User: The target is the thiamine biosynthesis protein ThiS from Flavobacteriaceae: MITVKVNDTSKTFSKETTIDRMIETLQIQSNGIAIAINNSIIKKSDWESHTLSENDNVLIIRSTQGG

The starting nanobody, numbered sequentially along its chain: QVQLVESGGGLVQPGGSLRLSCAASGSIGIFLMAGWYRQAPGEQRESVASMISSGKTNYADSVKGRFTISRDNAKNTVALQMNSLKPEDTAVYYCHALYYIDGDGEEYWGQGTQVTVSS

A model of the two together, with the target as the first chain:
Amino acid sequence: MITVKVNDTSKTFSKETTIDRMIETLQIQSNGIAIAINNSIIKKSDWESHTLSENDNVLIIRSTQGG
Amino acid sequence: QVQLVESGGGLVQPGGSLRLSCAASGSIGIFLMAGWYRQAPGEQRESVASMISSGKTNYADSVKGRFTISRDNAKNTVALQMNSLKPEDTAVYYCHALYYIDGDGEEYWGQGTQVTVSS
């Protein structure tokens, strides 16, 4: 298990959890969001391969004016 | 493409003030986040201040109460008011911004502006 912060709230996930698995586990609607880890954007095309690390600071930012 | 252009750096005495500004131009999408980072020679780049689209701000402990991040009413401009400057604040300051463009987040950095606090 690893511990990360998601929007300032500590969450635990299994090792090797990818961003898309995190989104699914948290039941977040993925349309209109961007994800930054440790203040760097992770592109949606990388969500299925980018694994979370212990103590990552995950910021999920919703685009409220979607296109 | 989005382009970030910083201004307002320079040389200032301890206790002085500077105002940094970062103007975004180009094919700008929806604002997500902007912030300021700094890097002194031989040091890692560190976050100084940030603001997300909701208006929530975050500051490094070393600058709380002295620095204020804000968005300019002229739109697409983010400013950092730096008061009570110390020699420790000497660094290159970089504008950082995230925009939602064509269904995804995009990250941009400015070229940096030098701030030197010295007697």

Advisor: Every structure and binding effect described here is a computed prediction, and none is measured.

User: The first candidate carries p.Gly105Glu in CDR3. What does it do?

Advisor: It is predicted to impair binding severely. The binder's Gly105 only grazes the target's Ala34, Ile41 and Lys43, yet with glutamate there, no reliable bound arrangement emerges. Glycine may be needed because space is tight, or because the loop takes a bend that other residues resist. The starting design remains the template for further substitutions.

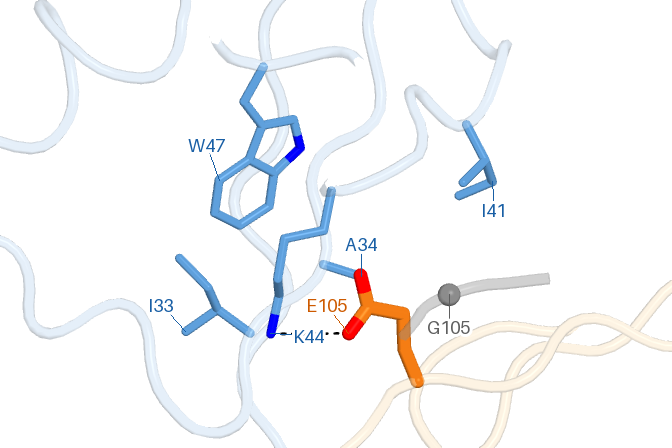
Close-up of p.Gly105Glu with target Ile33, Ala34, Ile41, Lys44 and Trp47, showing the old side chain in gray, the new in orange and target residues in blue. Throughout, dashed lines are the polar contacts of just the one model drawn; the text counts only contacts that most of the models share.

User: What about p.Glu106Asp, next door?

Advisor: Predicted binding is essentially unchanged. The binder's Glu106 forms a salt bridge with the target's Lys43, and the shorter aspartate forms it too. A flexible lysine can probably reach either acid. The template keeps glutamate.

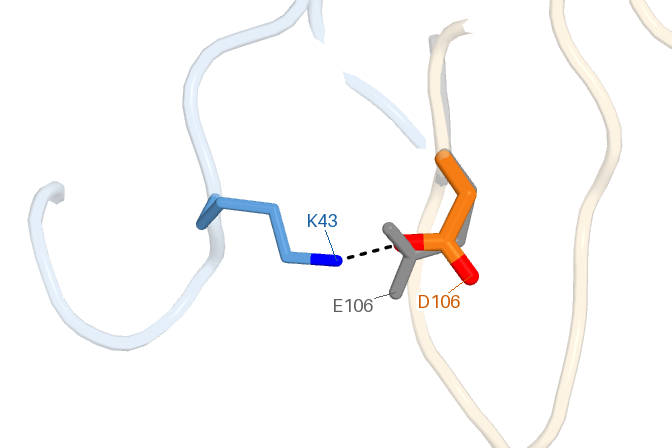
The p.Glu106Asp substitution beside target Lys43.

User: And p.Asp104Trp, in the same loop?

Advisor: This is expected to hurt badly. The binder's Asp104 rests against the target's Lys43 and Lys44 and hydrogen bonds to the Lys44 backbone. With tryptophan, the complex cannot be placed with confidence. A large, uncharged ring seems a poor replacement for a small acid beside these lysines.

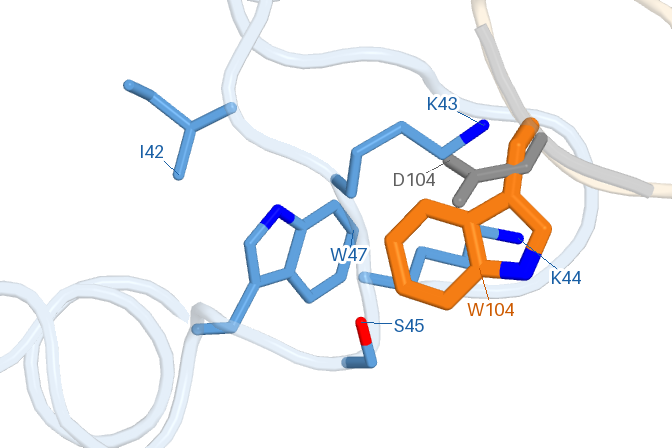
The p.Asp104Trp variant laid onto the template's pose, with target Ile42, Lys43, Lys44, Ser45 and Trp47.

User: How does a candidate with p.Ile52Thr in CDR2 and p.Glu107Tyr in CDR3 fare?

Advisor: The pair is predicted to weaken binding greatly. In the template, Ile52 just brushes the target's Leu59, while Glu107 lies against the target's Ile41 and hydrogen bonds to its backbone. The candidate has no dependable docked structure. Tyrosine might be too bulky, or threonine too polar, but their effects cannot be separated.

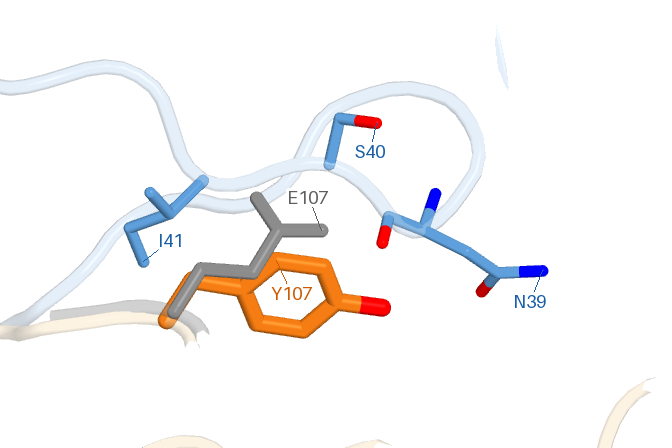
The p.Glu107Tyr substitution, with the variant laid onto the template's pose near target Asn39, Ser40 and Ile41.

User: Next comes p.Lys56Ser in CDR2, together with p.Gly105Lys.

Advisor: Together they are expected to hurt a great deal, and no credible complex results. Serine cannot make the salt bridge that the binder's Lys56 has with the target's Asp8. Meanwhile, lysine at binder position 105 brings bulk and positive charge near the target's Lys43. Replacing that glycine was already damaging alone, so the worth of the salt bridge remains unclear.

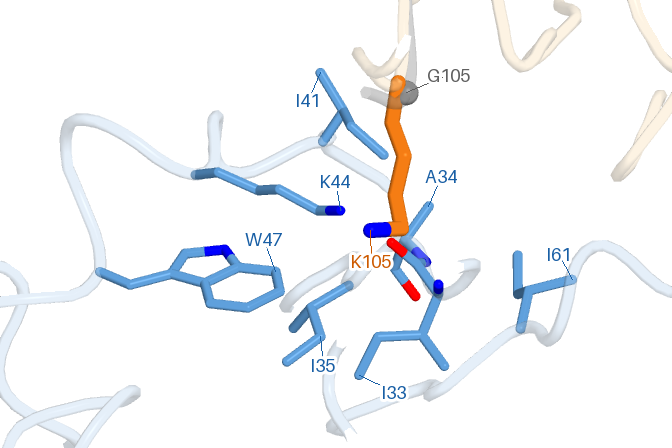
The p.Gly105Lys substitution, with the variant laid onto the template's pose near target Ile33, Ala34, Ile41, Lys44 and Trp47.

User: What happens with p.Ser53Asn in CDR2 plus p.Glu107Gln?

Advisor: This candidate is predicted to strengthen binding markedly. The binder's Ser53 hardly meets the target's Ile61 and Arg62, whereas asparagine hydrogen bonds to the Arg62 backbone and to Gln65, against which it also packs. The binder's Gln107 still rests on the target's Ile41, but its hydrogen bond goes to Ser40 in place of the Ile41 backbone. Elsewhere, the binder's Asp104 gains a salt bridge with the target's Lys43.

Amides can both donate and accept hydrogen bonds, which plausibly suits these polar sites, though neither substitution can claim the gain alone. Both enter the template.

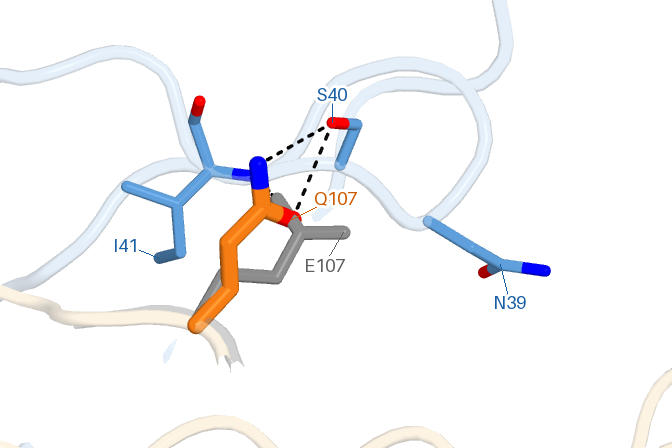
The p.Glu107Gln substitution with target Asn39, Ser40 and Ile41.

User: On that template, what do p.Ile52Leu and p.Thr57Ile do in CDR2?

Advisor: They are predicted to improve binding. The binder's Ile52 only skims the target's Leu59 and Ile61, while leucine settles against Ile61, perhaps because its different branching suits that hydrophobic surface. Binder position 57 has no lasting target contact with either residue, so the contacts reveal no role for it. The two are carried forward together, with the credit undivided.

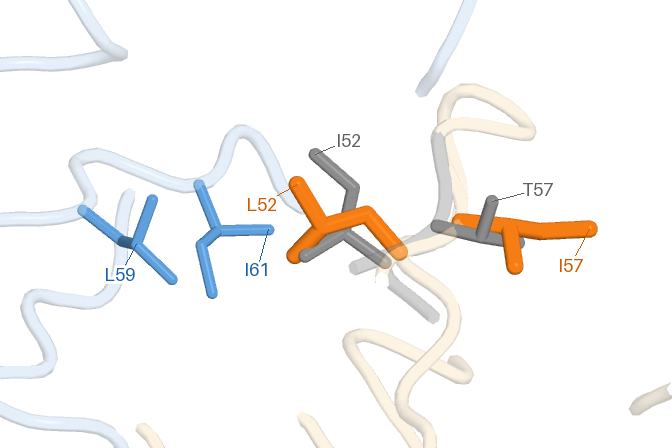
The p.Ile52Leu and p.Thr57Ile substitutions with target Leu59 and Ile61.

User: Suppose p.Asn53Asp is combined with p.Asp104Phe.

Advisor: The combination is predicted to impair binding sharply, leaving no trustworthy bound model. Aspartate lacks the hydrogen bond donor that the binder's Asn53 can offer the target's Arg62 backbone. Phenylalanine at binder position 104 gives up the salt bridge to the target's Lys43 and has no polar group for the Lys44 backbone. Either could account for the loss.

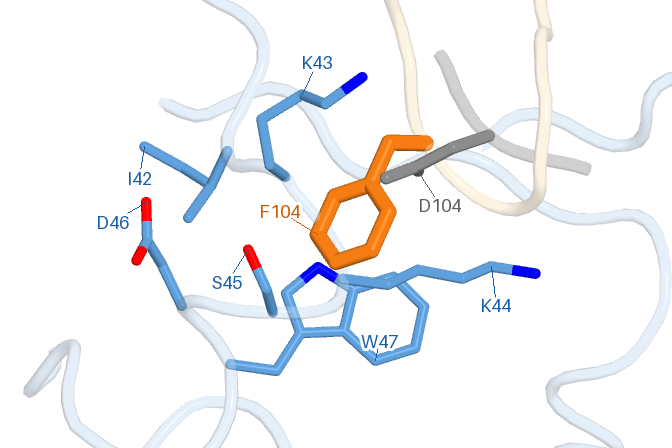
The p.Asp104Phe substitution, with the variant laid onto the template's pose near target Ile42, Lys43, Lys44, Ser45, Asp46 and Trp47.

User: What about p.Asn53Gln with p.Leu98Tyr in CDR3?

Advisor: A large loss is expected: the pair is predicted to weaken binding, and the nanobody finds no convincing position on the target. Glutamine keeps the amide of the binder's Asn53 but may overshoot the target's Arg62 and Gln65. Tyrosine may crowd the spot where the binder's Leu98 meets the target's Ile41. Neither explanation is tested separately.

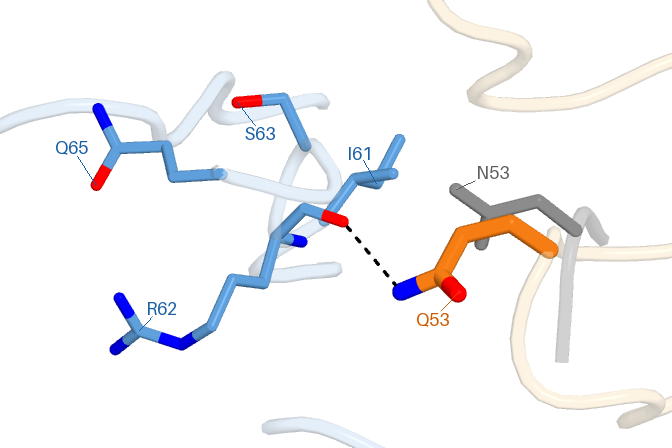
The p.Asn53Gln substitution with target Ile61, Arg62, Ser63 and Gln65.

User: Another candidate has p.Leu98Ile and p.Tyr100Ser, both in CDR3.

Advisor: These are expected to hurt severely. The binder's Tyr100 lies across the target's Gly32, Ile33 and Ser63, hydrogen bonding to the Gly32 backbone and to Lys44. Serine is probably too short to span that surface, and isoleucine also reshapes the binder's contact with the target's Ile41. With no reliable complex to inspect, the blame stays shared.

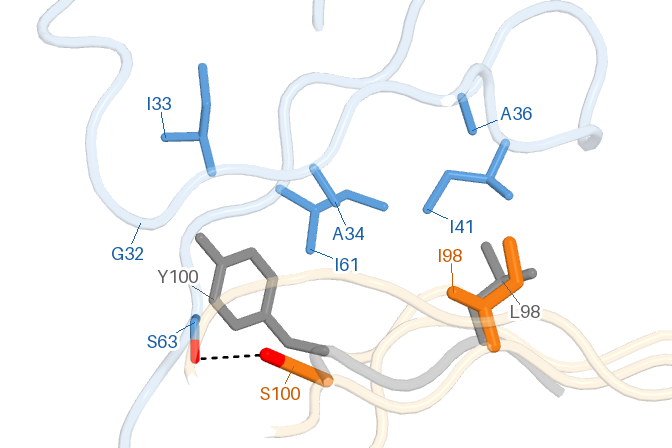
The p.Tyr100Ser and p.Leu98Ile substitutions with target Gly32, Ile33, Ala34, Ala36, Ile41, Ile61 and Ser63.

User: What does p.Asp104Glu do by itself?

Advisor: It is predicted to weaken binding. Like aspartate, the binder's Glu104 packs against the target's Lys44 and hydrogen bonds to its backbone, but both the packing and the salt bridge with Lys43 disappear. The charge is the same, so length appears to matter here, unlike at binder position 106. Aspartate stays.

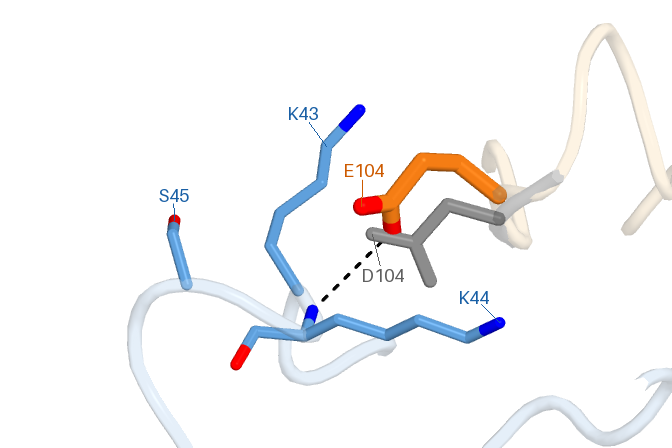
The p.Asp104Glu substitution with target Lys43, Lys44 and Ser45.

User: And p.Ile30Leu in CDR1, alongside p.Asn53Asp?

Advisor: This candidate is predicted to impair binding substantially. The binder's Leu30 packs against the target's Ser63 just as isoleucine does. The binder's Asp53, however, loses asparagine's hydrogen bond to the target's Arg62 backbone and its packing with Gln65, and merely grazes Ile61. The binder's Leu52 also slips off the target's Ile61. The contacts point toward position 53, where a carboxylate cannot donate to a backbone carbonyl, although that substitution is not isolated.

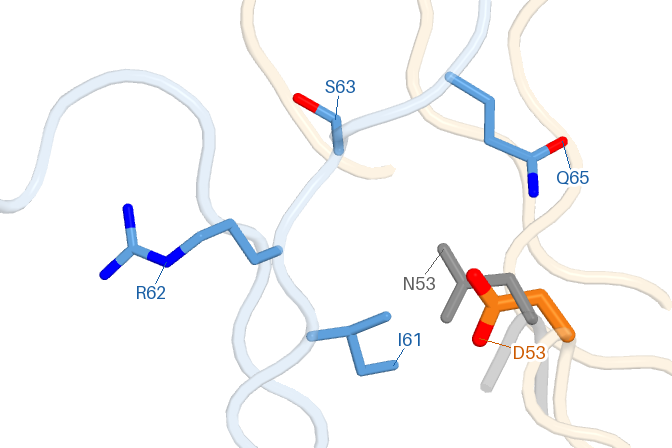
The p.Asn53Asp substitution with target Ile61, Arg62, Ser63 and Gln65.

User: How about p.Leu98Ala alone?

Advisor: It is expected to help. Alanine still touches the target's Ile41, as leucine does, and the binder's Glu106 and Gln107 gain packing against the target's Lys43 and Ser40, respectively. Other contacts go: binder Met33 with target Leu59, the hydrogen bond from binder framework Tyr37 to target Asn39, and binder Leu52 with target Ile61. The smaller side chain may let CDR3 sit closer, though the contacts alone do not show why the trade is favorable. This becomes the template.

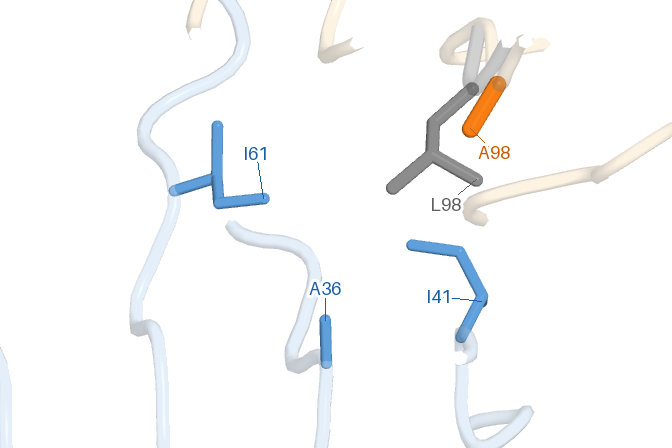
The p.Leu98Ala substitution with target Ala36, Ile41 and Ile61.

User: From there, what follows from p.Ala98Pro and p.Asp104Tyr?

Advisor: They are predicted to weaken binding drastically, with no dependable placement on the target. Proline constrains the backbone and removes its hydrogen bond donor where the binder's Ala98 meets the target's Ile41. Tyrosine replaces the binder's acid beside the target's Lys43 and Lys44. Every candidate with a ring at position 104 has fared badly, so proline's share is unknown.

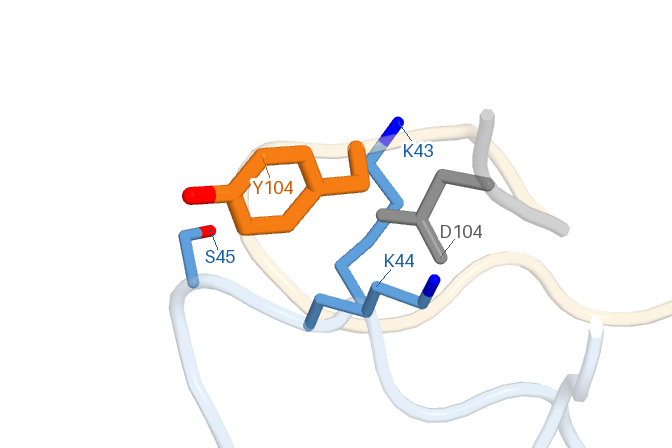
The p.Asp104Tyr substitution, with the variant laid onto the template's pose near target Lys43, Lys44 and Ser45.

User: What about p.Met33Tyr in CDR1 with p.Gly103Gln in CDR3?

Advisor: The pair is expected to hurt. The binder's Met33 now packs against the target's Asn39, which tyrosine scarcely reaches. The binder's Gln103 keeps glycine's backbone hydrogen bond to the target's Lys44. Although binder Asp104 recovers its salt bridge with target Lys43, binder Glu106 stops packing there, and binder Asn53 loses its hold on target Gln65. These distant changes suggest a shift in how the nanobody sits, which either substitution could cause.

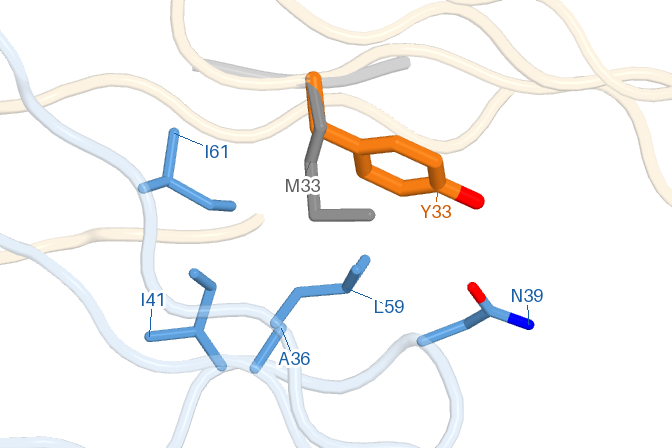
The p.Met33Tyr substitution with target Ala36, Asn39, Ile41, Leu59 and Ile61.

User: What is the effect of p.Tyr100Asp?

Advisor: The substitution is predicted to impair binding. The binder's Tyr100 covers the target's Gly32 and Ser63 and hydrogen bonds to Lys44. Aspartate stays against Ser63 and hydrogen bonds to it, but gives up Gly32 and Lys44. Binder Leu32 gains packing on target Ala34, while binder Glu106 loses packing on target Lys43. A short polar side chain apparently cannot make up for the ring's reach, which also fits the serine candidate.

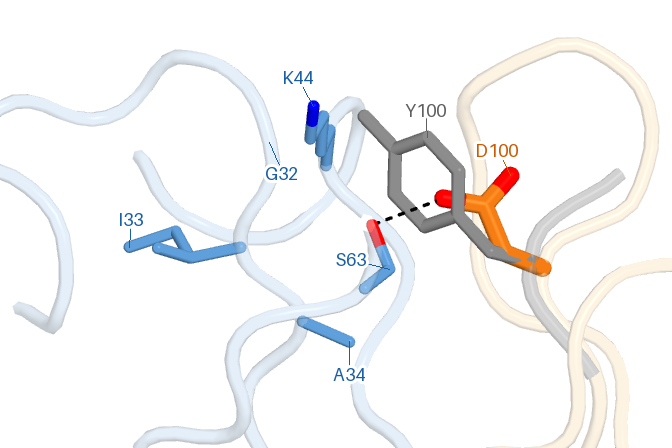
The p.Tyr100Asp substitution with target Gly32, Ile33, Ala34, Lys44 and Ser63.

User: And p.Gly105Arg?

Advisor: Arginine is expected to hurt greatly. The binder's light contact with the target's Ala34, Ile41 and Lys43 gives way to a complex that cannot be modelled with confidence. Long side chains of either charge fare badly here, which suggests a limit of space or backbone shape. The template is unchanged.

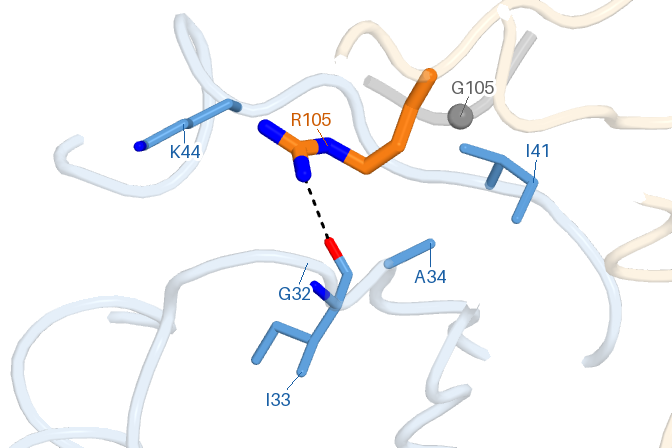
The p.Gly105Arg substitution with target Gly32, Ile33, Ala34, Ile41 and Lys44.

User: Which design comes out best, and what does this target want from a binder?

Advisor: The best carries p.Ile52Leu, p.Ser53Asn, p.Thr57Ile, p.Leu98Ala and p.Glu107Gln. It is predicted to bind far more strongly than the starting nanobody, with a confidently modelled interface.

Its sequence is: QVQLVESGGGLVQPGGSLRLSCAASGSIGIFLMAGWYRQAPGEQRESVASMLNSGKINYADSVKGRFTISRDNAKNTVALQMNSLKPEDTAVYYCHAAYYIDGDGEQYWGQGTQVTVSS

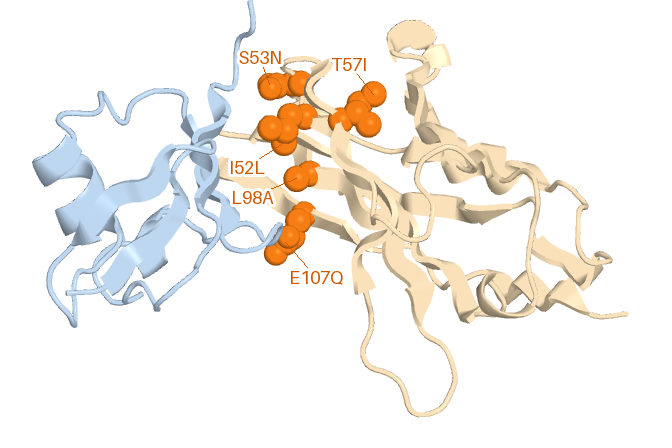
The whole final complex, with the target in pale blue, the binder in pale orange and side chains that differ from the start as orange spheres.

The predictions favor a CDR3 fitted closely to the target's stretch from Ser40 to Lys44. The target's Lys43 and Lys44 suit acids on the binder: aspartate specifically at 104, and glutamate or aspartate at 106. The target's Lys44 also hydrogen bonds to the backbone of binder Gly103 and to binder Tyr100, whose ring covers the target's Gly32 and Ser63. Against the target's Ile41, alanine is preferred to leucine at binder position 98, and glycine is best kept at 105.

The predictions also favor neutral amides, as a pair: binder Asn53 at the target's Arg62 backbone and Gln65, and binder Gln107 at the target's Ser40 and Ile41. The binder's hydrophobic Ile30, Leu32 and Leu52 cover the target's Ser63, Ile61 and Leu59. Binder Met33 rests on target Asn39 and binder Lys56 pairs with target Asp8, although none of these supporting positions is tested alone.

On the binder, the predictions argue against long charged side chains at 105, aromatic rings or a longer acid at 104, and short polar replacements for Tyr100. Aspartate or glutamine at 53, tyrosine at 33, 98 or 107, and proline at 98 also look unfavorable, with less certainty because each appears only alongside another substitution.